A glutamate on one of the target's helices sits in the middle of this binding site, within reach of both chains of an antibody Fv. Other charged side chains and a few hydrophobic ones surround it. The target is a phage integrase family protein from Clostridium, possibly a single domain of it.

Target: MKIRDWEKGVSSPIPFSKYEKFKETLIEYSDRNKERNLMLFILGRSTGYRLGDLVGLTIGQLKDALHDGYFSIQESKQYEQWKSTLSKNPNKKKPDKRDAPIGKNLEKYLKEYVKGKKRSDYAFPSTKDLDEHISQKAYSAILSEVGKSIGLKNISGHSLRKTYATKIYEESNKDLEQVRVAINHQSIEETKRYLGIKEKMKIDAALIADEDL

Starting design: VH: EVQLQESGPSLVKPSQTLSLTCSVTGDSVAIFNFSWIRKFPGNKLEYMGYISYSGSTYYHPSLKSRISITRDTSKNQYYLQLNSVTTEDTATYYCARFRGTYWGQGTSVTVSS VL: DIVLTQSPATLSVTPGDSVSLSCRASQSIYQLLHWYQQKSHESPRLLIKYAKKLASGIPSRFSGSGSGTDFTLSINSVETEDFGMYFCQQVDDLPFTFGGGTKLEIK

Here is the predicted structure of the unmutated complex.
């Protein structure tokens, strides 16, 4: 029985060994949109916000975050989950906004990106209509095509958040609680499922137990 | 609009150091990667190396002992230094955006005593 | 290093002919191949990126195909301004190597 049946049609993280190649290919693929597509890529990968919570940001919101030193965004998925429970649980607390501090490298990208742009502008405008932002579907398709051109399958807009989570997991010496907090999950089990690591953990445990027999 | 412009000497003596400057407009050397590519007599192109947005470098293995690529982000410039040149380093030198999506006009360098 | 082999080395044609230029890689590079035109005393001009994507401002008579190891640049109905050198470049792994070139010349 395949433990990983859910991986079909599920977005994959960008492998660490392919990250720079993916980023540079995205830049070159994007032509006149390279600044927009790069900024959105960096923002999704560095903050872990879902694409749906990023594509509608304004330049004013980017400038405010730069001034404050962090983003503070009401995550739509958490908010809608809360709303759907209100008929059963009318006193349930509305989810807090998630804060994402701005590191030195993200700050550099943001400062360059906001130069000369009006606060009322969308940060990630549609190519055809500057009064609209790029759709999640359109940006996800761009990421998918870039992934295919370098031999990666199952890349989508969600891949940025998975890359963020996977990097934290690996760089924190596999600290699942740190990942859970970073992506605002309610339980370790949810985080394990999201990372797709349950079967790997079972195999690793068996290998450890087998050692020195 | 991205533009790259090479500058430097057209003649260098053997054993000396070739130093070239690339001036960049339209793209920031602090955000994007930039490279040096040269074309030898006989139409052979060689990717020499690049400097990344973070200041990290890559050098072609055959050049690694004598090449240096540096930058000055305040001037939006990056530089090629090639030590101990020989007549085999005679080429047209181009600055380019990373893989070659934008190219400078090129500068012809002759290594001759 | 990934080696790119271009063929033929020279291709002599009459304006109006349709032609195909070949580039073969020593290992799979997926679709990570660029095509350039270079005329005398000019910088290389990007024609096709990622094997198939026409670069901005390039006439539609140019097209690219292939993936993996075998790549083709096609020119439908060659025009007099198309004569010159054509290079392929792999952009998969460093160093980003170039092919030896194909010279397109008037018959």
């Amino acid at each position: 029985m395949k433990i990983r049946d859910w991986e079909k049609g599920v977005s994959s993280p960008i492998p660490f060994s392919k990250y720079e190649k993916f980023k540079e290919t995205l830049i070159e693929y994007s032509d006149r949109n390279k600044e927009r597509n790069l900024m959105l890529f960096i923002l999704g990968r560095s903050t872990g916000y879902r694409l749906g919570d990023l594509v509608g940001l304004t330049i004013g919101q980017l400038k405010d975050a730069l001034h404050d030193g962090y983003f503070s965004i009401q995550e739509s998925k958490q908010y809608e989950q809360w709303k759907s429970t209100l008929s059963k649980n009318p006193n349930k607390k509305k989810p807090d906004k998630r804060d994402a501090p701005i590191g030195k490298n993200l700050e550099k990208y943001l400062k360059e990106y906001v130069k000369g742009k009006k606060r009322s502008d969308y940060a990630f405008p549609s190519t055809k209509d500057l009064d609209e932002h790029i759709s999640q579907k359109a940006y996800s398709a761009i990421l998918s095509e870039v992934g295919k051109s370098i031999g990666l399958k199952n890349i989508s807009g969600h891949s940025l958040r998975k890359t963020y989570a996977t990097k934290i997991y690996e760089e924190s010496n596999k600290d699942l609680e740190q990942v859970r907090v970073a992506i605002n999950h309610q339980s370790i089990e949810e985080t394990k499922r999201y990372l797709g690591i349950k079967e790997k953990m079972k195999i690793d445990a068996a290998l450890i137990a087998d050692e020195d027999l | 609009e991205v533009q790259l412009q090479e500058s430097g000497p057209s003649l260098v003596k053997p054993s000396q150091t070739l130093s070239l400057t690339c001036s960049v407009t339209g793209d920031s050397v602090a955000i994007f990667n930039f490279s040096w590519i040269r074309k030898f007599p006989g139409n052979k192109l060689e990717y020499m190396g690049y400097i990344s947005y973070s200041g990290s470098t890559y050098y072609h293995p055959s050049l690694k002992s004598r090449i240096s690529i540096t930058r000055d982000t305040s001037k939006n410039q990056y530089y090629l230094q090639l030590n101990s040149v020989t007549t085999e380093d005679t080429a047209t030198y181009y600055c380019a955006r990373f893989r070659g999506t934008y190219w400078g006009q090129g500068t012809s360098v002759t290594v001759s005593s | 290093d990934i080696v790119l082999t271009q063929s033929p080395a020279t291709l002599s044609v009459t304006p109006g002919d349709s032609v195909s230029l070949s580039c073969r890689a020593s290992q799979s590079i997926y679709q990570l191949l660029h095509w350039y035109q270079q005329k005398s005393h000019e910088s290389p001009r990007l024609l096709i990126k990622y094997a198939k994507k026409l670069a901005s401002g390039i006439p539609s008579r140019f097209s690219g195909s292939g993936s993996g190891t075998d790549f083709t640049l096609s020119i439908n109905s060659v025009e007099t301004e198309d004569f010159g050198m054509y290079f392929c470049q792999q952009v998969d792994d460093l160093p980003f190597t170039f092919g030896g070139g194909t010279k397109l010349e008037i018959k």

Residues are numbered sequentially along each chain, and the antibody's are marked VH or VL. All structures and outcomes here are computed, and none has been confirmed by experiment. Each step mutates the best design so far and is compared with it.

Step 1. VH Phe32 rests against target Ile27, Lys34 and Leu38, and VL Leu32 against target Ile150. What does VH F32H / VL L32I do?

Prediction: A large loss, so the starting design stays. No reliable binding arrangement emerges. Histidine is more polar than phenylalanine, and isoleucine branches closer to the backbone than leucine, so either could disturb a hydrophobic contact.

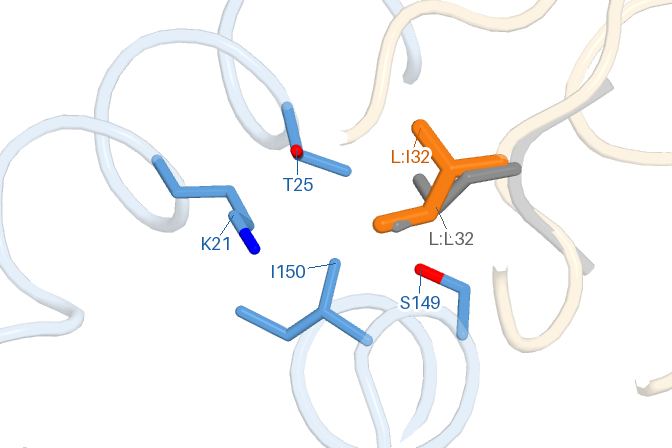
VL L32I beside target Lys21, Thr25, Ser149 and Ile150, with the old side chain gray, the new one orange and target residues blue. These views use one predicted model apiece and draw its polar contacts as dashes; the discussion ignores those that don't recur across predictions.

Step 2. VH Arg97 forms salt bridges with target Glu24 and Glu28. How does VH F32D/R97Y fare, changing it along with the ring that lies against target Ile27, Lys34 and Leu38?

Prediction: It falls far behind and is dropped, with no dependable model of the complex. Placing a charge beside hydrophobic residues and removing one that complements two glutamates are both plausible causes.

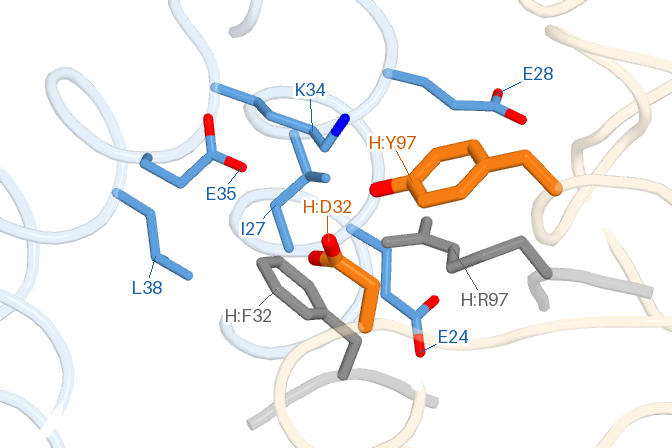
VH F32D/R97Y with target Glu24, Ile27, Glu28, Lys34, Glu35 and Leu38.

Step 3. VH F32H/R97K/Y102W alters the same two contacts, plus VH Tyr102, which only grazes target Lys34. What follows?

Prediction: The design badly underperforms in silico and is discarded. Its placement on the target is uncertain. Keeping a positive charge at VH 97 is not enough in this combination. All three steps replace VH Phe32, which casts suspicion on that change without isolating it.

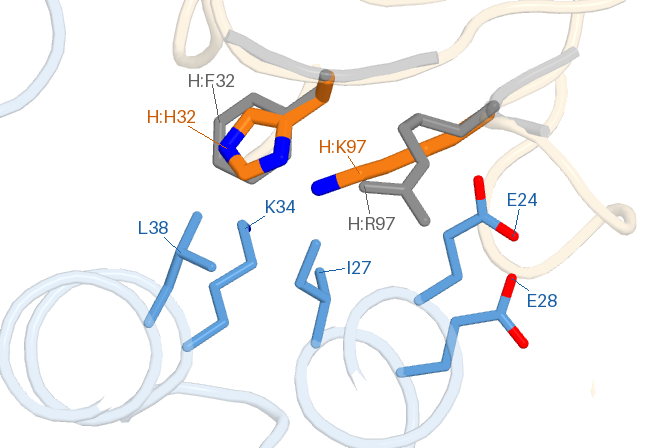
VH F32H/R97K with target Glu24, Ile27, Glu28, Lys34 and Leu38.

Step 4. VH Ile31 lies against target Lys108, Tyr109 and Glu112. VL Gln31 touches target Ser149, and their backbones share a hydrogen bond. What is the effect of VH I31N / VL Q31H?

Prediction: It is predicted to bind much worse and is not kept. No convincing complex is modelled. Asparagine may be a poor substitute against a tyrosine ring and the carbon stretches of two long side chains, though the histidine could also contribute.

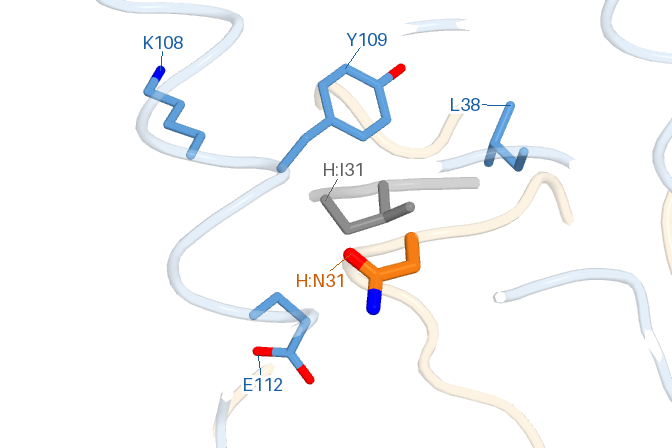
VH I31N with target Leu38, Lys108, Tyr109 and Glu112.

Step 5. VH Asn33 hydrogen-bonds to target Glu24, while VL Lys52 has no consistent target contact. Where does VH N33S / VL K52T land?

Prediction: It comes out ahead and becomes the best design so far. VH Ser33 keeps the bond to Glu24, VL Thr52 makes no lasting contact, and VL His34 gains a hydrogen bond to target Glu28. The shorter serine may let the chains settle closer, but neither mutation is tested alone.

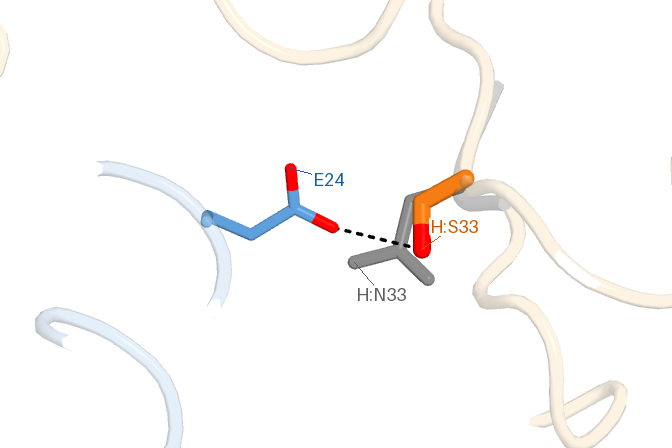
VH N33S with target Glu24.

Step 6. VH Ile31 leans on target Lys108, Tyr109 and Glu112, VH Tyr53 packs against and hydrogen-bonds to target Glu20 and Lys23, and VL Lys53 meets target Tyr29. What comes of VH I31G/Y53H / VL K53L?

Prediction: It is far inferior by the score, and the step 5 design stands. The binder finds no well-defined position. Glycine removes a side chain and histidine has less reach than tyrosine, so lost packing is a likely explanation.

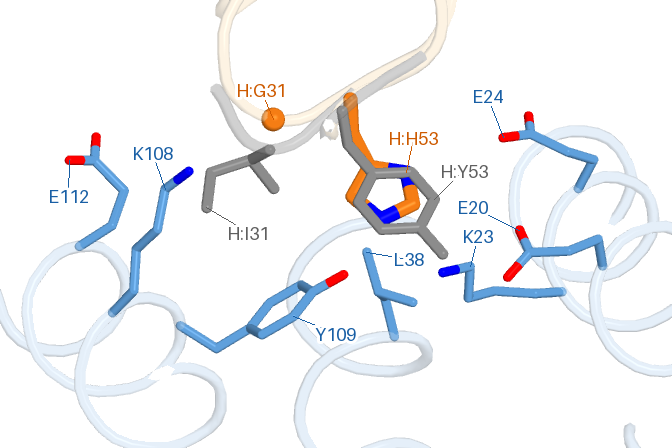
VH I31G/Y53H with target Glu20, Lys23, Glu24, Leu38, Lys108, Tyr109 and Glu112.

Step 7. VH Phe32 still contacts target Ile27, Lys34 and Leu38, and VL Gln31 has its packing and backbone bond with target Ser149. How does VH F32Y / VL Q31L compare?

Prediction: A predicted gain, and both mutations carry forward. VH Tyr32 touches the same residues, preserving the six-membered ring that histidine and aspartate lack. VL Leu31 stays against Ser149, although the backbone bond is not seen in this model. The contacts do not explain the improvement.

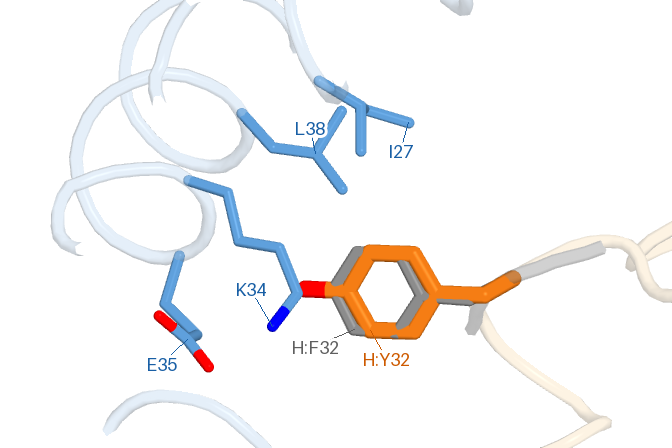
VH F32Y with target Ile27, Lys34, Glu35 and Leu38.

Step 8. The backbone of VH Ala30 hydrogen-bonds to target Lys108, and VL Ile29 has no regular target partner. VL Tyr50 covers target Thr25, Glu28 and Tyr29 and hydrogen-bonds to Glu28. What happens with VH A30S / VL I29V/Y50F?

Prediction: It outperforms the step 7 design in silico and replaces it. VH Ser30 keeps the backbone bond, VL Val29 stays clear of the target, and VL Phe50 retains the packing without the hydrogen bond. The hydroxyl seems dispensable, perhaps because Glu28 has other partners. Which mutation supplies the gain is unresolved.

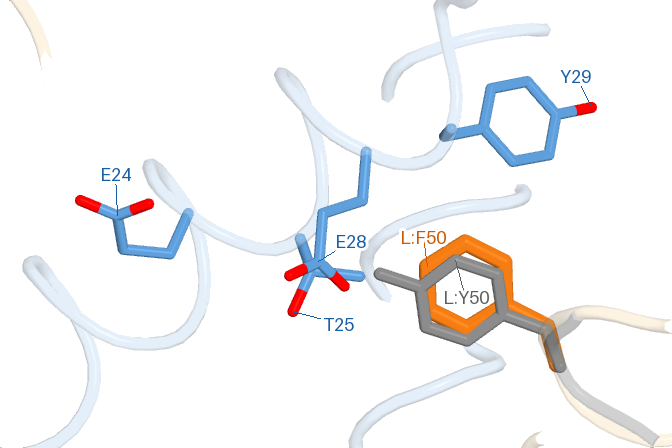
VL Y50F with target Glu24, Thr25, Glu28 and Tyr29.

Step 9. VH Tyr32 sits against target Ile27, Lys34 and Leu38, and VL Leu32 against target Ile150. What if aromatic and aliphatic trade places, in VH Y32I / VL L32Y?

Prediction: A large predicted loss leaves the step 8 design in place. No trustworthy complex results. Isoleucine may not fill the space of a ring, while tyrosine may crowd a spot that suits leucine.

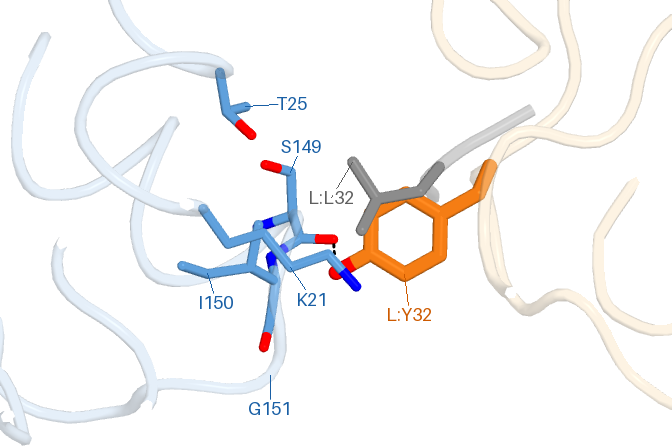
VL L32Y with target Lys21, Thr25, Ser149, Ile150 and Gly151.

Step 10. VH Phe98 touches target Glu24, and VL Phe50 covers target Thr25, Glu28 and Tyr29. The framework residue VL Lys49 bonds to the backbone of Glu28 and forms a salt bridge with target Asp31. What does VH F98R / VL K49V/F50Y bring?

Prediction: It is predicted to bind worse and is set aside. VH Arg98 gains a salt bridge to Glu24, but VH Ser33 and Arg97 lose their bonds to it, and Arg97 now lies near the like charge of target Lys34. VL Tyr50 regains its hydrogen bond, while VL Val49 loses both of the lysine's bonds. The new arginine seems to displace existing partners rather than add to them.

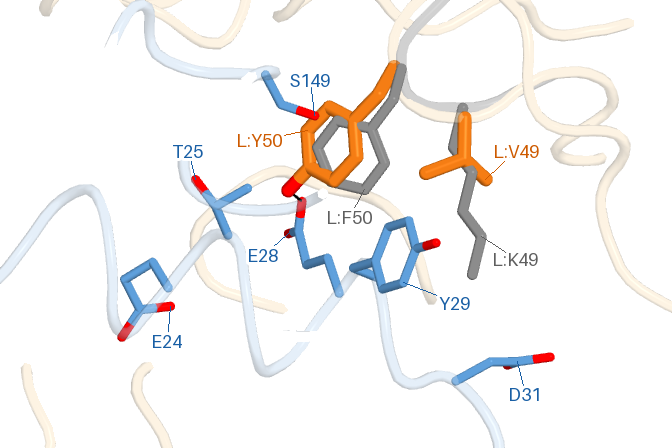
VL K49V/F50Y with target Glu24, Thr25, Glu28, Tyr29, Asp31 and Ser149.

Step 11. VH Ser30 bonds to target Lys108 through its backbone, and VL Leu32 contacts target Ile150. How does VH S30G / VL L32F perform?

Prediction: It comes out behind and is not adopted. VH Gly30 keeps the bond, and VL Phe32 reaches target Lys21, Thr25 and Ser149 as well as Ile150. However, VL Tyr30 loses target Gly151, VL Leu31 loses Ser149, and VH Thr101 loses target Glu28. The larger ring may push its neighbors away, though glycine's flexibility could also matter.

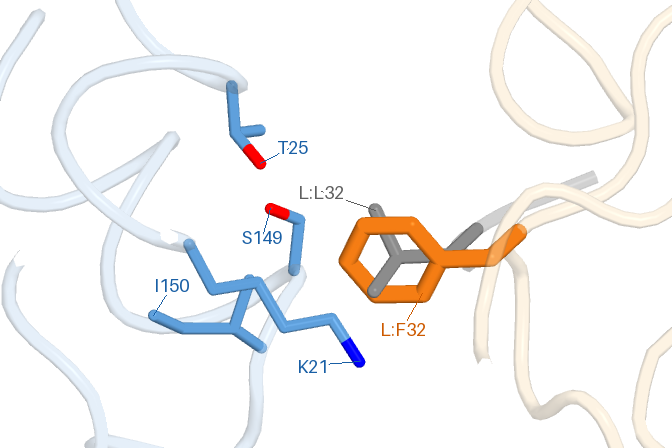
VL L32F with target Lys21, Thr25, Ser149 and Ile150.

Step 12. In the best design so far, VH Arg97 pairs with target Glu24 and VH Thr101 rests on target Glu28. What is the result of VH R97Y/T101S?

Prediction: The pair underperforms in silico and is dropped. VH Ser101 hydrogen-bonds to Glu28, but VH Tyr97 has no stable target contact. VH Ile31 and Phe98 gain packing, while VH Asp27 and Ser30 lose their bonds to target Lys34 and Lys108. The heavy chain appears to shift, possibly because the arginine no longer anchors it.

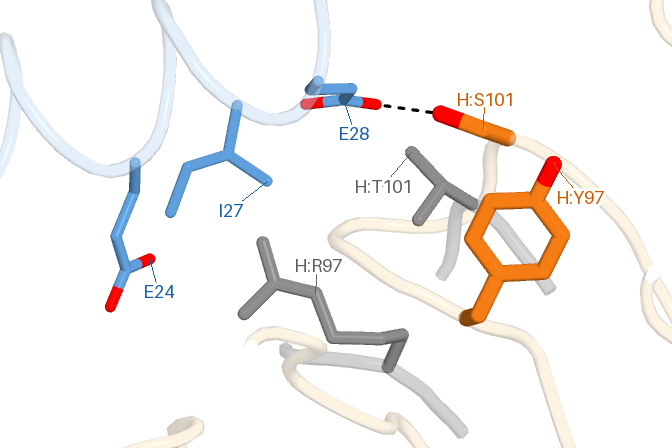
VH R97Y/T101S with target Glu24, Ile27 and Glu28.

Step 13. VH Asp27 forms a salt bridge with target Lys34 but also lies near the like charge of target Glu35. VH Ser33 bonds to target Glu24, and VL Leu32 touches target Ile150. What about VH D27N/S33I / VL L32Y?

Prediction: Much worse binding is predicted, so nothing carries forward. The complex cannot be modelled with confidence. Asparagine would remove the attraction along with the repulsion, isoleucine's side chain cannot hydrogen-bond to Glu24, and tyrosine may again be too bulky.

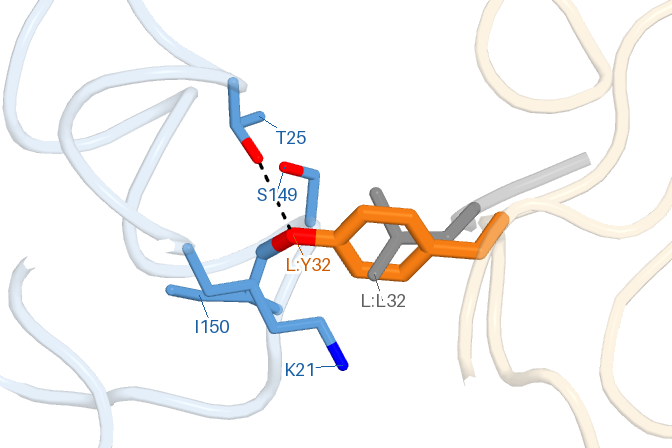
VL L32Y with target Lys21, Thr25, Ser149 and Ile150.

Step 14. VH Tyr53 engages target Glu20 and Lys23. VH Arg99 hydrogen-bonds to target Thr25 and both packs and pairs charges with target Glu28. How does VH Y53R/R99Q turn out?

Prediction: It is inferior by the score and is not retained. VH Arg53 forms salt bridges with target Glu20 and Glu24 and bonds to target Tyr109, but sits beside the positive Lys23. VH Gln99 scarcely reaches Glu28, which instead bonds with VH Arg97 and Thr101. The new interactions apparently fail to offset the repulsion and the loss of Arg99.

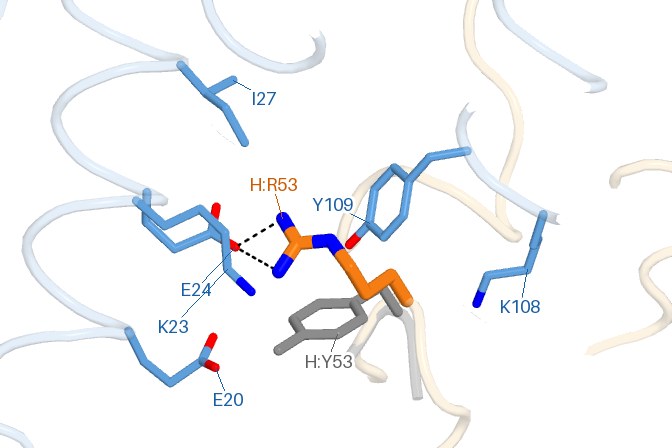
VH Y53R with target Glu20, Lys23, Glu24, Ile27, Lys108 and Tyr109.

The best design overall comes from step 8 and carries VH A30S/F32Y/N33S and VL I29V/Q31L/Y50F/K52T. It is predicted to bind far better than the starting design, with a confidently modelled interface that includes the backbone bond between VL Leu31 and target Ser149.

Final design: VH: EVQLQESGPSLVKPSQTLSLTCSVTGDSVSIYSFSWIRKFPGNKLEYMGYISYSGSTYYHPSLKSRISITRDTSKNQYYLQLNSVTTEDTATYYCARFRGTYWGQGTSVTVSS VL: DIVLTQSPATLSVTPGDSVSLSCRASQSVYLLLHWYQQKSHESPRLLIKFATKLASGIPSRFSGSGSGTDFTLSINSVETEDFGMYFCQQVDDLPFTFGGGTKLEIK

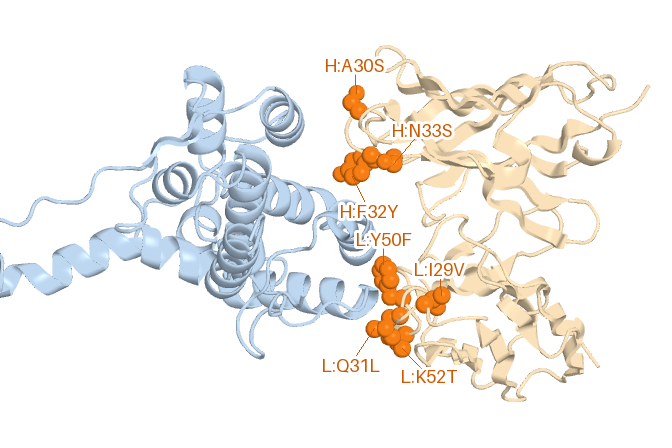
The whole final complex, with the target pale blue, the binder pale orange and side chains that differ from the start as orange spheres.

The predictions favor positive charges and hydrogen-bond donors around target Glu24 and Glu28: arginines at VH 97 and 99, a small serine at VH 33, and VL His34. Complementary charges flank this center, with VL Lys49 facing target Asp31, VL Asp92 and Asp93 facing target Lys21, and VH Asp27 facing target Lys34.

For packing, they favor tyrosine or phenylalanine at VH 32 against target Ile27 and Leu38, isoleucine at VH 31 against target Tyr109, and leucine at VL 32 against target Ile150. A ring at VL 50 needs no hydroxyl, and a neutral tyrosine at VH 53 suits the opposite charges of target Glu20 and Lys23.

Since every step combines mutations, these preferences are inferences. They argue against losing the hydrophobic contacts at VH 31 and 32, enlarging VL 32, or trading established salt bridges for new ones.